# Fitting an Antibody Fv to a Surface of Mixed Charge

The target is a putative pterin-4-alpha-carbinolamine dehydratase from bacteria, and the binder is an antibody Fv with one heavy and one light chain. These structures and binding effects are all calculated; none has been measured. Residues are numbered sequentially along each chain shown.

Target sequence: MDHPLKKEELNDAVKILPGWDYLEGRLCSEFQFKNFVQAFSFMTAVALEAEKMNHHPDWSNSFNVVRINLVSHDSDCVTDKDILLARKIQQLATVYQD

Starting binder: VH: EVQLVESGGGLVQPKGSLKLSCAASGFILSHYIMNWVRQAPGKGLEWVARIYFKSNNYVTYYADSVKDRFTISRDDSQSMLYLQMNNLKTEDTAMYYCVRFSYAYWGQGTSVTVSS VL: DIQMTQSPASLSASVGETVTITCRASGNVGSWLAWFQQKQGKSPQLLVYNAKYFRDGVPSRFSGSGSGTQYSLKINSLQPEDFGSYYCQHTLGPPYTFGGGTKLEIK

Here is the predicted structure of the unmutated complex.
Amino acid sequence: MDHPLKKEELNDAVKILPGWDYLEGRLCSEFQFKNFVQAFSFMTAVALEAEKMNHHPDWSNSFNVVRINLVSHDSDCVTDKDILLARKIQQLATVYQD
Amino acid sequence: EVQLVESGGGLVQPKGSLKLSCAASGFILSHYIMNWVRQAPGKGLEWVARIYFKSNNYVTYYADSVKDRFTISRDDSQSMLYLQMNNLKTEDTAMYYCVRFSYAYWGQGTSVTVSS
Amino acid sequence: DIQMTQSPASLSASVGETVTITCRASGNVGSWLAWFQQKQGKSPQLLVYNAKYFRDGVPSRFSGSGSGTQYSLKINSLQPEDFGSYYCQHTLGPPYTFGGGTKLEIK
Repeated sequence: MDHPLKKEELNDAVKILPGWDYLEGRLCSEFQFKNFVQAFSFMTAVALEAEKMNHHPDWSNSFNVVRINLVSHDSDCVTDKDILLARKIQQLATVYQD
Repeated sequence: EVQLVESGGGLVQPKGSLKLSCAASGFILSHYIMNWVRQAPGKGLEWVARIYFKSNNYVTYYADSVKDRFTISRDDSQSMLYLQMNNLKTEDTAMYYCVRFSYAYWGQGTSVTVSS
Repeated sequence: DIQMTQSPASLSASVGETVTITCRASGNVGSWLAWFQQKQGKSPQLLVYNAKYFRDGVPSRFSGSGSGTQYSLKINSLQPEDFGSYYCQHTLGPPYTFGGGTKLEIK
């Protein structure tokens, strides 16, 4: 179930999301890797998680940098699905940056 | 409330050195990518440097104009960001801003003047 | 590296006019573009991120558009508080270059 987060819930959630800014209904992040292979492998892993959740990022890649924005388009705000996906993305980044 | 407060600016001679500080409060600095941006008097904005945090092994990037002369660093335990500036040139004269990742949060700036 | 070419460099306009500031990137920035406003003697303020998402408190008379290499910031019905300098910046990847700026002056 998609639950829009109230302001206080958002503040608490962001405290446990290293590397994510909250901007007017969007969660924003940037990840850097050694090379394109690692960046693309990371994106592939994220894509599989996103598809499993049926919840997809707005993102792009340039060489070894990946930029990600998360929002629940139906609600036009950040929901618990965005927070969950952000946490999974953070975990995957650690794996692919080793 | 997010606050970024720069300090350490001043007058310095060419080829001299200066270390700028940025005190962060109201957020967990160790969770954020941080930047320095500068603005020469009467001129536009210039991105200077970026530093990632622990999960990215503190990777840094620099503008070509400052590479090998400037070093961005951080002390997350004291919530401080730094810019060490060596071999200063008159072209480095500017207001220096501490800026959080998304560019939504800027400090007030600290002024650096490089003059003989 | 991606260079940002901003035009015009300066612009004089009267209250109530509509103005457009443009920003051209030397390569595709994929809508990873920000717009800033800077009032005299103040720090820059982020107005727009990702080409089209506005910060809270930005009046609806501001609109952002563009894609790929070409982006615009439009101000309808210009107000006295809108004068100052405007900058674009790409946020695609390092170096995170700014445009040269547009100084908007009241006629």

The site poses a problem of mixed chemistry. Its strands carry acids (Asp21, Glu30) and bases (Arg26, Arg67) close to greasy Leu23 and polar Gln32 and Ser60, while a loop offers Pro18 and Gly19. A binder must answer each charge with its opposite, satisfy the polar groups and still find surface to pack against. Each round below tests one or two swaps on the incumbent, the best design so far.

## Around the acids Asp21 and Glu30

The first round pairs heavy-chain Y32H in CDR-H1 with light-chain Y96W in CDR-L3. Together they are predicted to be strongly deleterious, and the incumbent stays. Before the swaps, heavy-chain Tyr32 packs on the target's Asp21 and light-chain Tyr96 hydrogen-bonds to its Glu30. Afterward, the model gives no dependable placement for either new side chain. Tryptophan lacks tyrosine's hydroxyl, which may cost the Glu30 bond, but the two effects can't be separated.

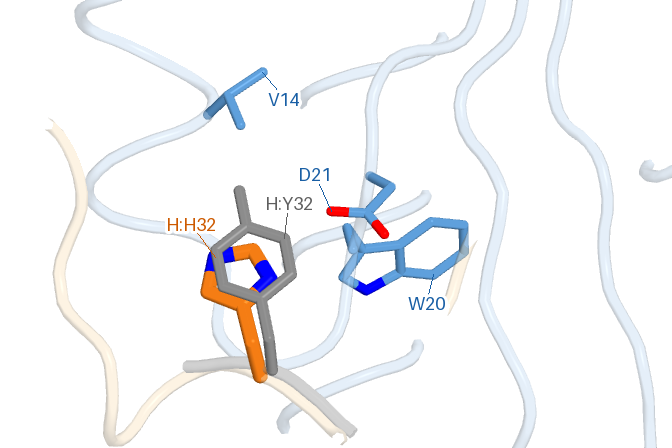
Heavy-chain Y32H beside the target's Val14, Trp20 and Asp21, with the old side chain in gray, the new one in orange and the target residues in blue. The close-ups each come from a single predicted structure, whose polar contacts are dashed; the text goes by what most predictions agree on, which may be fewer bonds.

The next round takes heavy-chain V59S in CDR-H2 and heavy-chain S102T in CDR-H3. The pair is predicted to be beneficial and becomes the incumbent. Val59 only packs on the target's Gln32, whereas Ser59 hydrogen-bonds to it, a plausible gain since valine's side chain can't form such a bond. Thr102 keeps a hydrogen bond to Asp21 and packing on Asp21 and Leu23, though the backbone bond Ser102 made to Asp21 is gone. Neither swap can claim the credit alone.

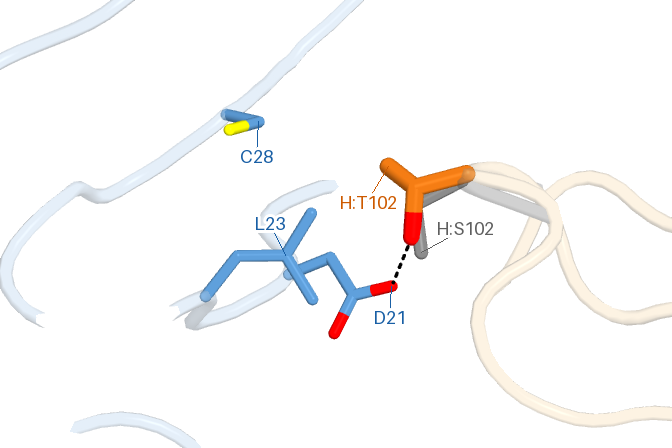
Heavy-chain S102T with the target's Asp21, Leu23 and Cys28.

## The CDR-H3 aromatic and the CDR-L3 loop

Here heavy-chain F101R in CDR-H3 joins light-chain L92Y in CDR-L3, a combination predicted to be severely deleterious; it is dropped. In the incumbent, heavy-chain Phe101 packs across the target's Asp21, Cys28, Ser29 and Glu30, while light-chain Leu92 packs on Arg67 and bonds to it through its backbone. Neither replacement settles into a reliable position. Arginine could in principle pair with the nearby acids, but it gives up a flat aromatic face, which may be what this spot needs.

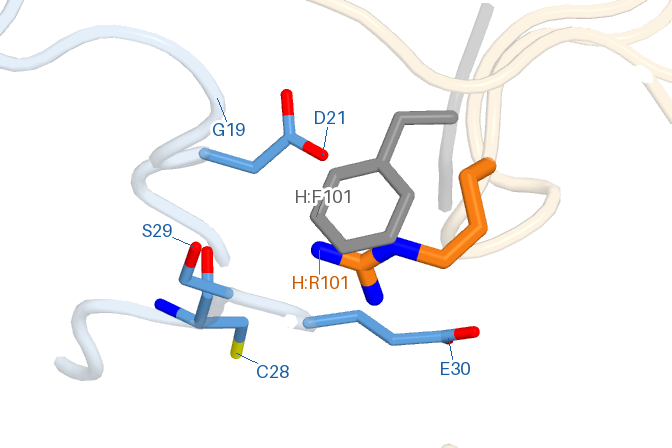
Heavy-chain F101R with the target's Gly19, Asp21, Cys28, Ser29 and Glu30.

The same two positions return with heavy-chain F101W and light-chain L92H. This pair is predicted to be deleterious, though less drastically, so the incumbent holds. Trp101 still packs on Cys28, Ser29 and Glu30 but loses Asp21. His92 exchanges its Arg67 contacts for packing on and a hydrogen bond to Ser62. Elsewhere, heavy-chain Ser59 and Thr102 lose their bonds to Gln32 and Asp21. The larger tryptophan ring may disturb its neighbors, but with two swaps that remains a guess.

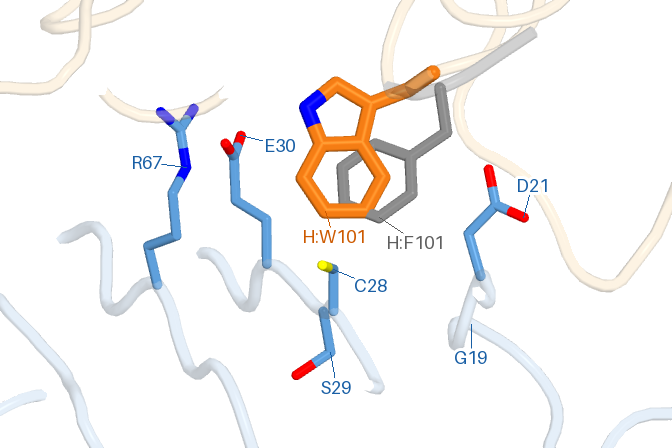
Heavy-chain F101W with the target's Gly19, Asp21, Cys28, Ser29, Glu30 and Arg67.

## The basic side: Arg67 and Arg26

Light-chain W32E in CDR-L1 is tested alone. It is predicted to be beneficial, and the new design takes over as incumbent. Trp32 packs on the target's Ser60, Arg67 and Asn69 and hydrogen-bonds to Ser60. Glu32 keeps the Ser60 bond and the packing on Arg67, and adds a salt bridge to Arg67. Placing a negative charge against a positive one is the likely reason.

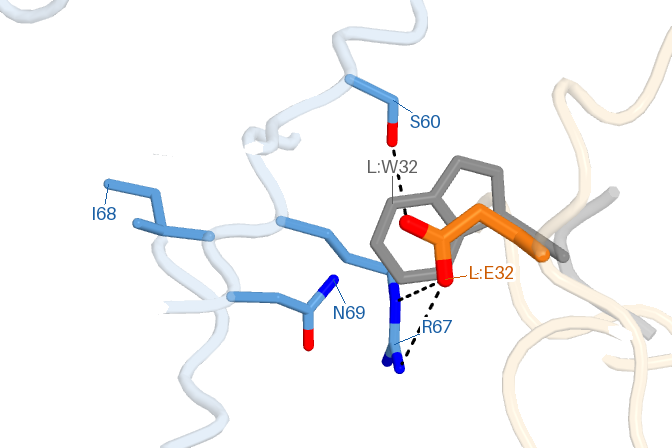
Light-chain W32E with the target's Ser60, Arg67, Ile68 and Asn69.

Two CDR-2 swaps come next: heavy-chain N56T and light-chain Y53I. Together they are predicted to be beneficial and are carried forward. Heavy-chain Asn56 gives up a hydrogen bond to the target's Gln97, leaving Thr56 with only light contact there and at Gln32. Light-chain Ile53 still packs on Arg26 but loses tyrosine's hydrogen bond to it. Light-chain Tyr49 gains a hydrogen bond to Arg67 and packing on Cys28. The direct contacts at the swapped positions shrink, so they don't explain the gain; the shift at Tyr49 may contribute.

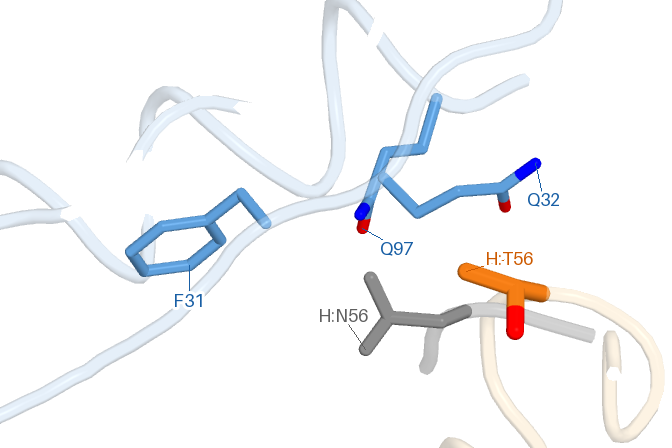
Heavy-chain N56T with the target's Phe31, Gln32 and Gln97.

## Back to Glu30 and Asp21

Light-chain Y96N now tests the CDR-L3 tyrosine on its own, and it is predicted to be deleterious. The incumbent keeps Tyr96, whose hydrogen bond to the target's Glu30 disappears when asparagine takes its place. Asn96 finds no lasting contact with the target. Asparagine is polar too, so its shorter side chain is a reasonable suspect.

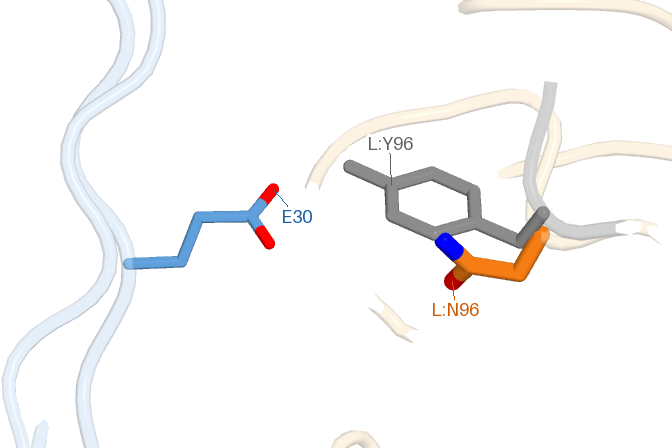
Light-chain Y96N with the target's Glu30.

Heavy-chain T102I and light-chain Y96D are then tried together. The result is predicted to be strongly deleterious, and both swaps are set aside. Thr102 hydrogen-bonds to Asp21 and packs on Asp21 and Cys28; Tyr96 bonds to Glu30. The model can't place either replacement with confidence. Isoleucine can't supply a side-chain hydrogen bond, and aspartate would bring a negative charge toward an acid, so both swaps are plausible contributors.

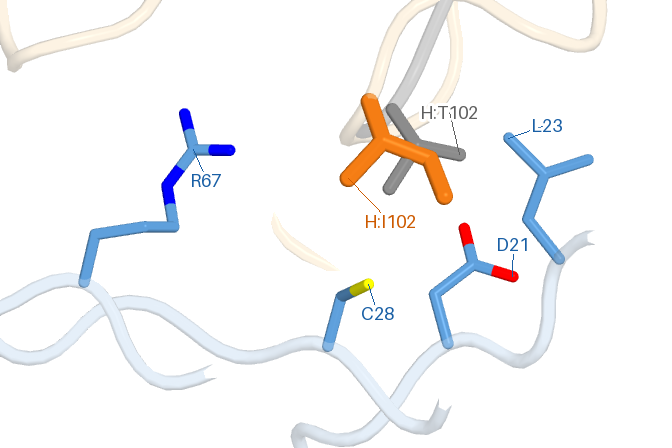
Heavy-chain T102I with the target's Asp21, Leu23, Cys28 and Arg67.

## The rims: Pro18, Gly19, Ser62 and Gln97

Heavy-chain F53L in CDR-H2 accompanies light-chain L92H in CDR-L3. The pair is predicted to be beneficial and forms the new incumbent. Phe53 packs on the target's Gly19, while Leu53 makes only glancing contact with Pro18 and Gly19. Leu92 packs on Ser62; His92 lightly brushes Ser60, Ser62 and Arg67. Nearby, light-chain Thr91 gains a hydrogen bond to Arg67, and heavy-chain Thr102 packs on Leu23. Those neighboring gains may matter more than the swapped residues' own weak contacts.

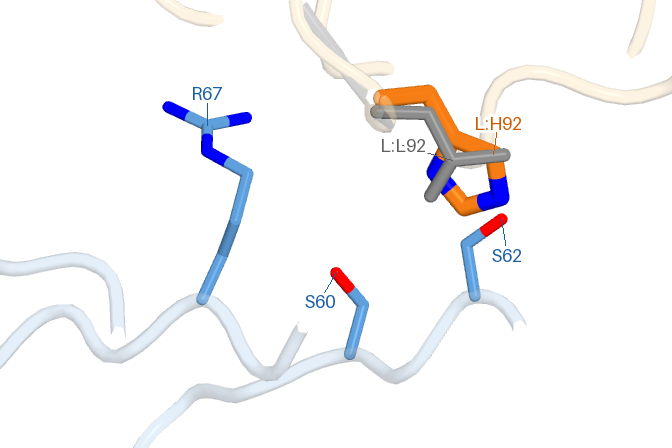
Light-chain L92H with the target's Ser60, Ser62 and Arg67.

Heavy-chain T56N restores asparagine in CDR-H2. By itself it is predicted to be neutral, so the incumbent keeps threonine. Both residues pack on the target's Gln97, and Asn56 adds hydrogen bonds to Gln97 and to the backbone of Gln32. Why these extra bonds bring no improvement isn't clear from the contacts.

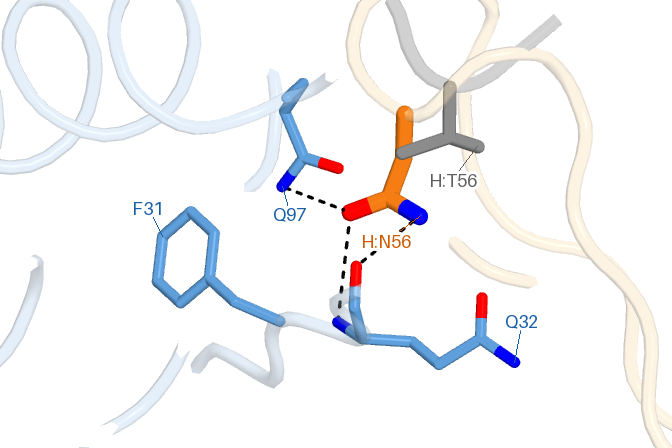
Heavy-chain T56N with the target's Phe31, Gln32 and Gln97.

Heavy-chain L53T, also alone, is predicted to be severely deleterious and goes no further. The faint touch of Leu53 on Pro18 and Gly19 vanishes, and light-chain Tyr49 and Thr91 both lose hydrogen bonds to Arg67. Threonine is smaller and more polar, which may suit this spot poorly, yet so slight a direct contact doesn't account for so large a drop.

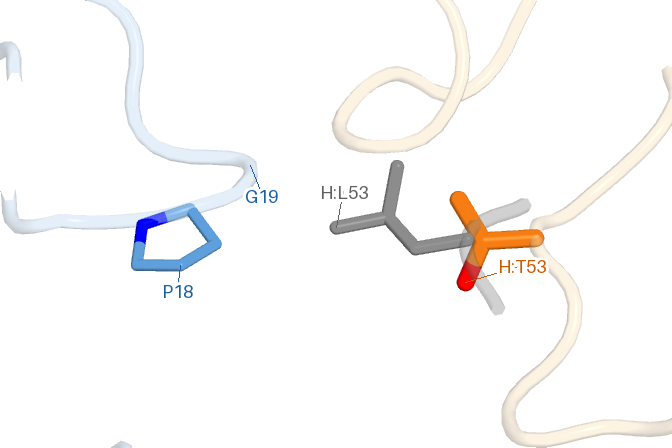
Heavy-chain L53T with the target's Pro18 and Gly19.

## CDR-H1 and CDR-L3, one position at a time

Heavy-chain Y32L is predicted to be neutral, leaving the incumbent in place. Leu32 packs on the target's Asp21 just as Tyr32 does, and heavy-chain His31 gains packing on Lys15. The tyrosine ring and hydroxyl therefore seem dispensable here, provided some nonpolar bulk remains.

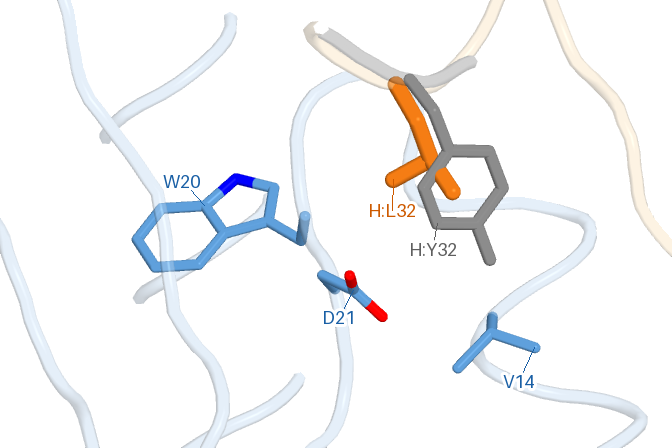
Heavy-chain Y32L with the target's Val14, Trp20 and Asp21.

For light-chain H92Y the prediction is again neutral, and His92 stays. Tyr92 packs more firmly on the target's Ser60 and Ser62 and hydrogen-bonds to the backbone of Asn61. Meanwhile, light-chain Tyr49 loses its hydrogen bond to Arg67 but gains others to the backbones of Leu23 and Glu24. Gains and losses may roughly cancel.

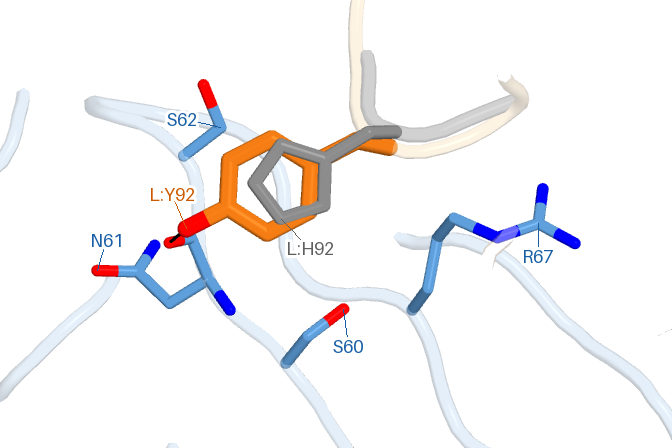
Light-chain H92Y with the target's Ser60, Asn61, Ser62 and Arg67.

## Tyrosines and charges facing the strands

Heavy-chain Y32D and heavy-chain Y52L form the next pair, predicted to be strongly deleterious and not kept. Tyr32 packs on Asp21, while Tyr52 hydrogen-bonds to Glu30 and packs on Glu30 and Gln32. Neither new side chain has a trustworthy modelled position. Asp32 would set a negative charge near Asp21, and Leu52 can't replace the hydrogen bond, so either could be at fault.

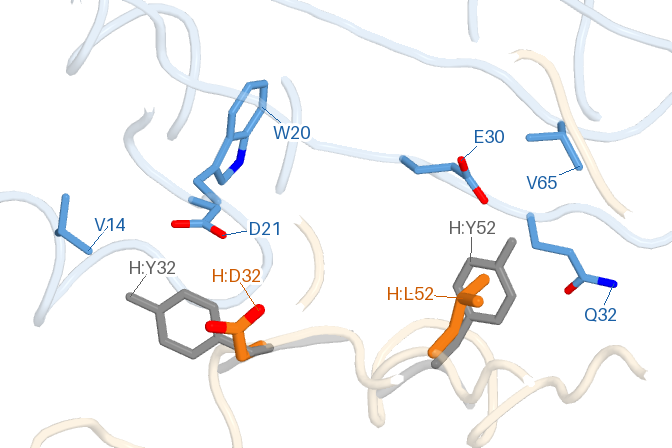
Heavy-chain Y32D and Y52L laid onto the earlier design's pose, with the target's Val14, Trp20, Asp21, Glu30, Gln32 and Val65.

Next, heavy-chain R100Q in CDR-H3 meets light-chain E32Q in CDR-L1. The double swap is predicted to be severely deleterious, and the incumbent stands. Gln100 keeps a hydrogen bond to the target's Asp21 but not the salt bridge; Gln32 keeps its Ser60 bond and Arg67 packing, again without the salt bridge. Removing two charge pairs at once is the likely cost, though their shares are unknown.

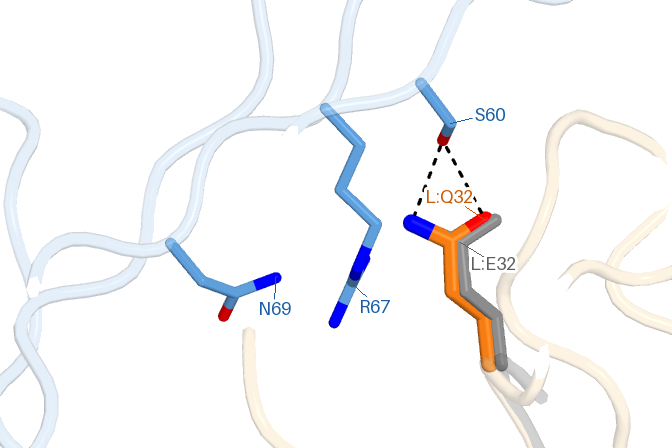
Light-chain E32Q with the target's Ser60, Arg67 and Asn69.

## The CDR-2 loops at Gly19 and Glu24

This round combines heavy-chain L53Y with light-chain D56G, and the pair is predicted to be neutral; the incumbent remains. Tyr53 packs on the target's Gly19 and hydrogen-bonds to Gln90. Gly56 retains the hydrogen bond to Glu24, which is made by the backbone and so doesn't need the aspartate side chain. Light-chain Thr91 loses its bond to Arg67, which may offset the gains.

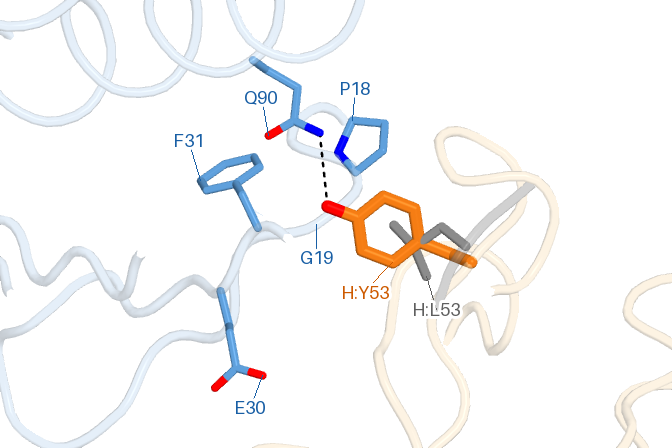
Heavy-chain L53Y with the target's Pro18, Gly19, Glu30, Phe31 and Gln90.

The overall best is the design carrying F53L, N56T, V59S and S102T in the heavy chain and W32E, Y53I and L92H in the light chain. It is predicted to be far better than the start.

Final binder: VH: EVQLVESGGGLVQPKGSLKLSCAASGFILSHYIMNWVRQAPGKGLEWVARIYLKSTNYSTYYADSVKDRFTISRDDSQSMLYLQMNNLKTEDTAMYYCVRFTYAYWGQGTSVTVSS VL: DIQMTQSPASLSASVGETVTITCRASGNVGSELAWFQQKQGKSPQLLVYNAKIFRDGVPSRFSGSGSGTQYSLKINSLQPEDFGSYYCQHTHGPPYTFGGGTKLEIK

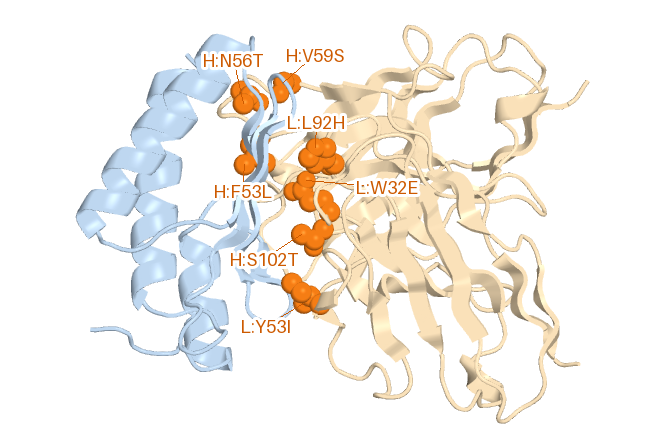
The whole final complex, with the target in pale blue, the binder in pale orange and the side chains that differ from the start as orange spheres.

## What this target wants from a binder

The predictions favor matching charge with charge. Heavy-chain Arg50 and Arg100 face Glu30 and Asp21, light-chain Arg55 faces Glu24, and light-chain Glu32 faces Arg67. Gaining Glu32 helps on its own; neutralizing it together with Arg100 hurts badly, while Arg50 and Arg55 are never varied.

Light-chain position 96 favors tyrosine, which reaches Glu30; asparagine fails alone, and tryptophan and aspartate fail in pairs. Heavy-chain 101 appears to want phenylalanine, though arginine and tryptophan were tried only alongside other swaps. With the same caution, heavy-chain 102 seems to suit threonine, 59 serine and 52 tyrosine.

Other positions are more forgiving. Heavy-chain 32 accepts tyrosine or leucine, while histidine and aspartate appear only in failing pairs. Heavy-chain 53 favors a larger, mostly nonpolar side chain over threonine. Heavy-chain 56 takes threonine or asparagine, and light-chain 92 takes histidine or tyrosine. The predictions advise against placing acids beside Asp21 or Glu30, and against counting on an extra hydrogen bond to improve the design.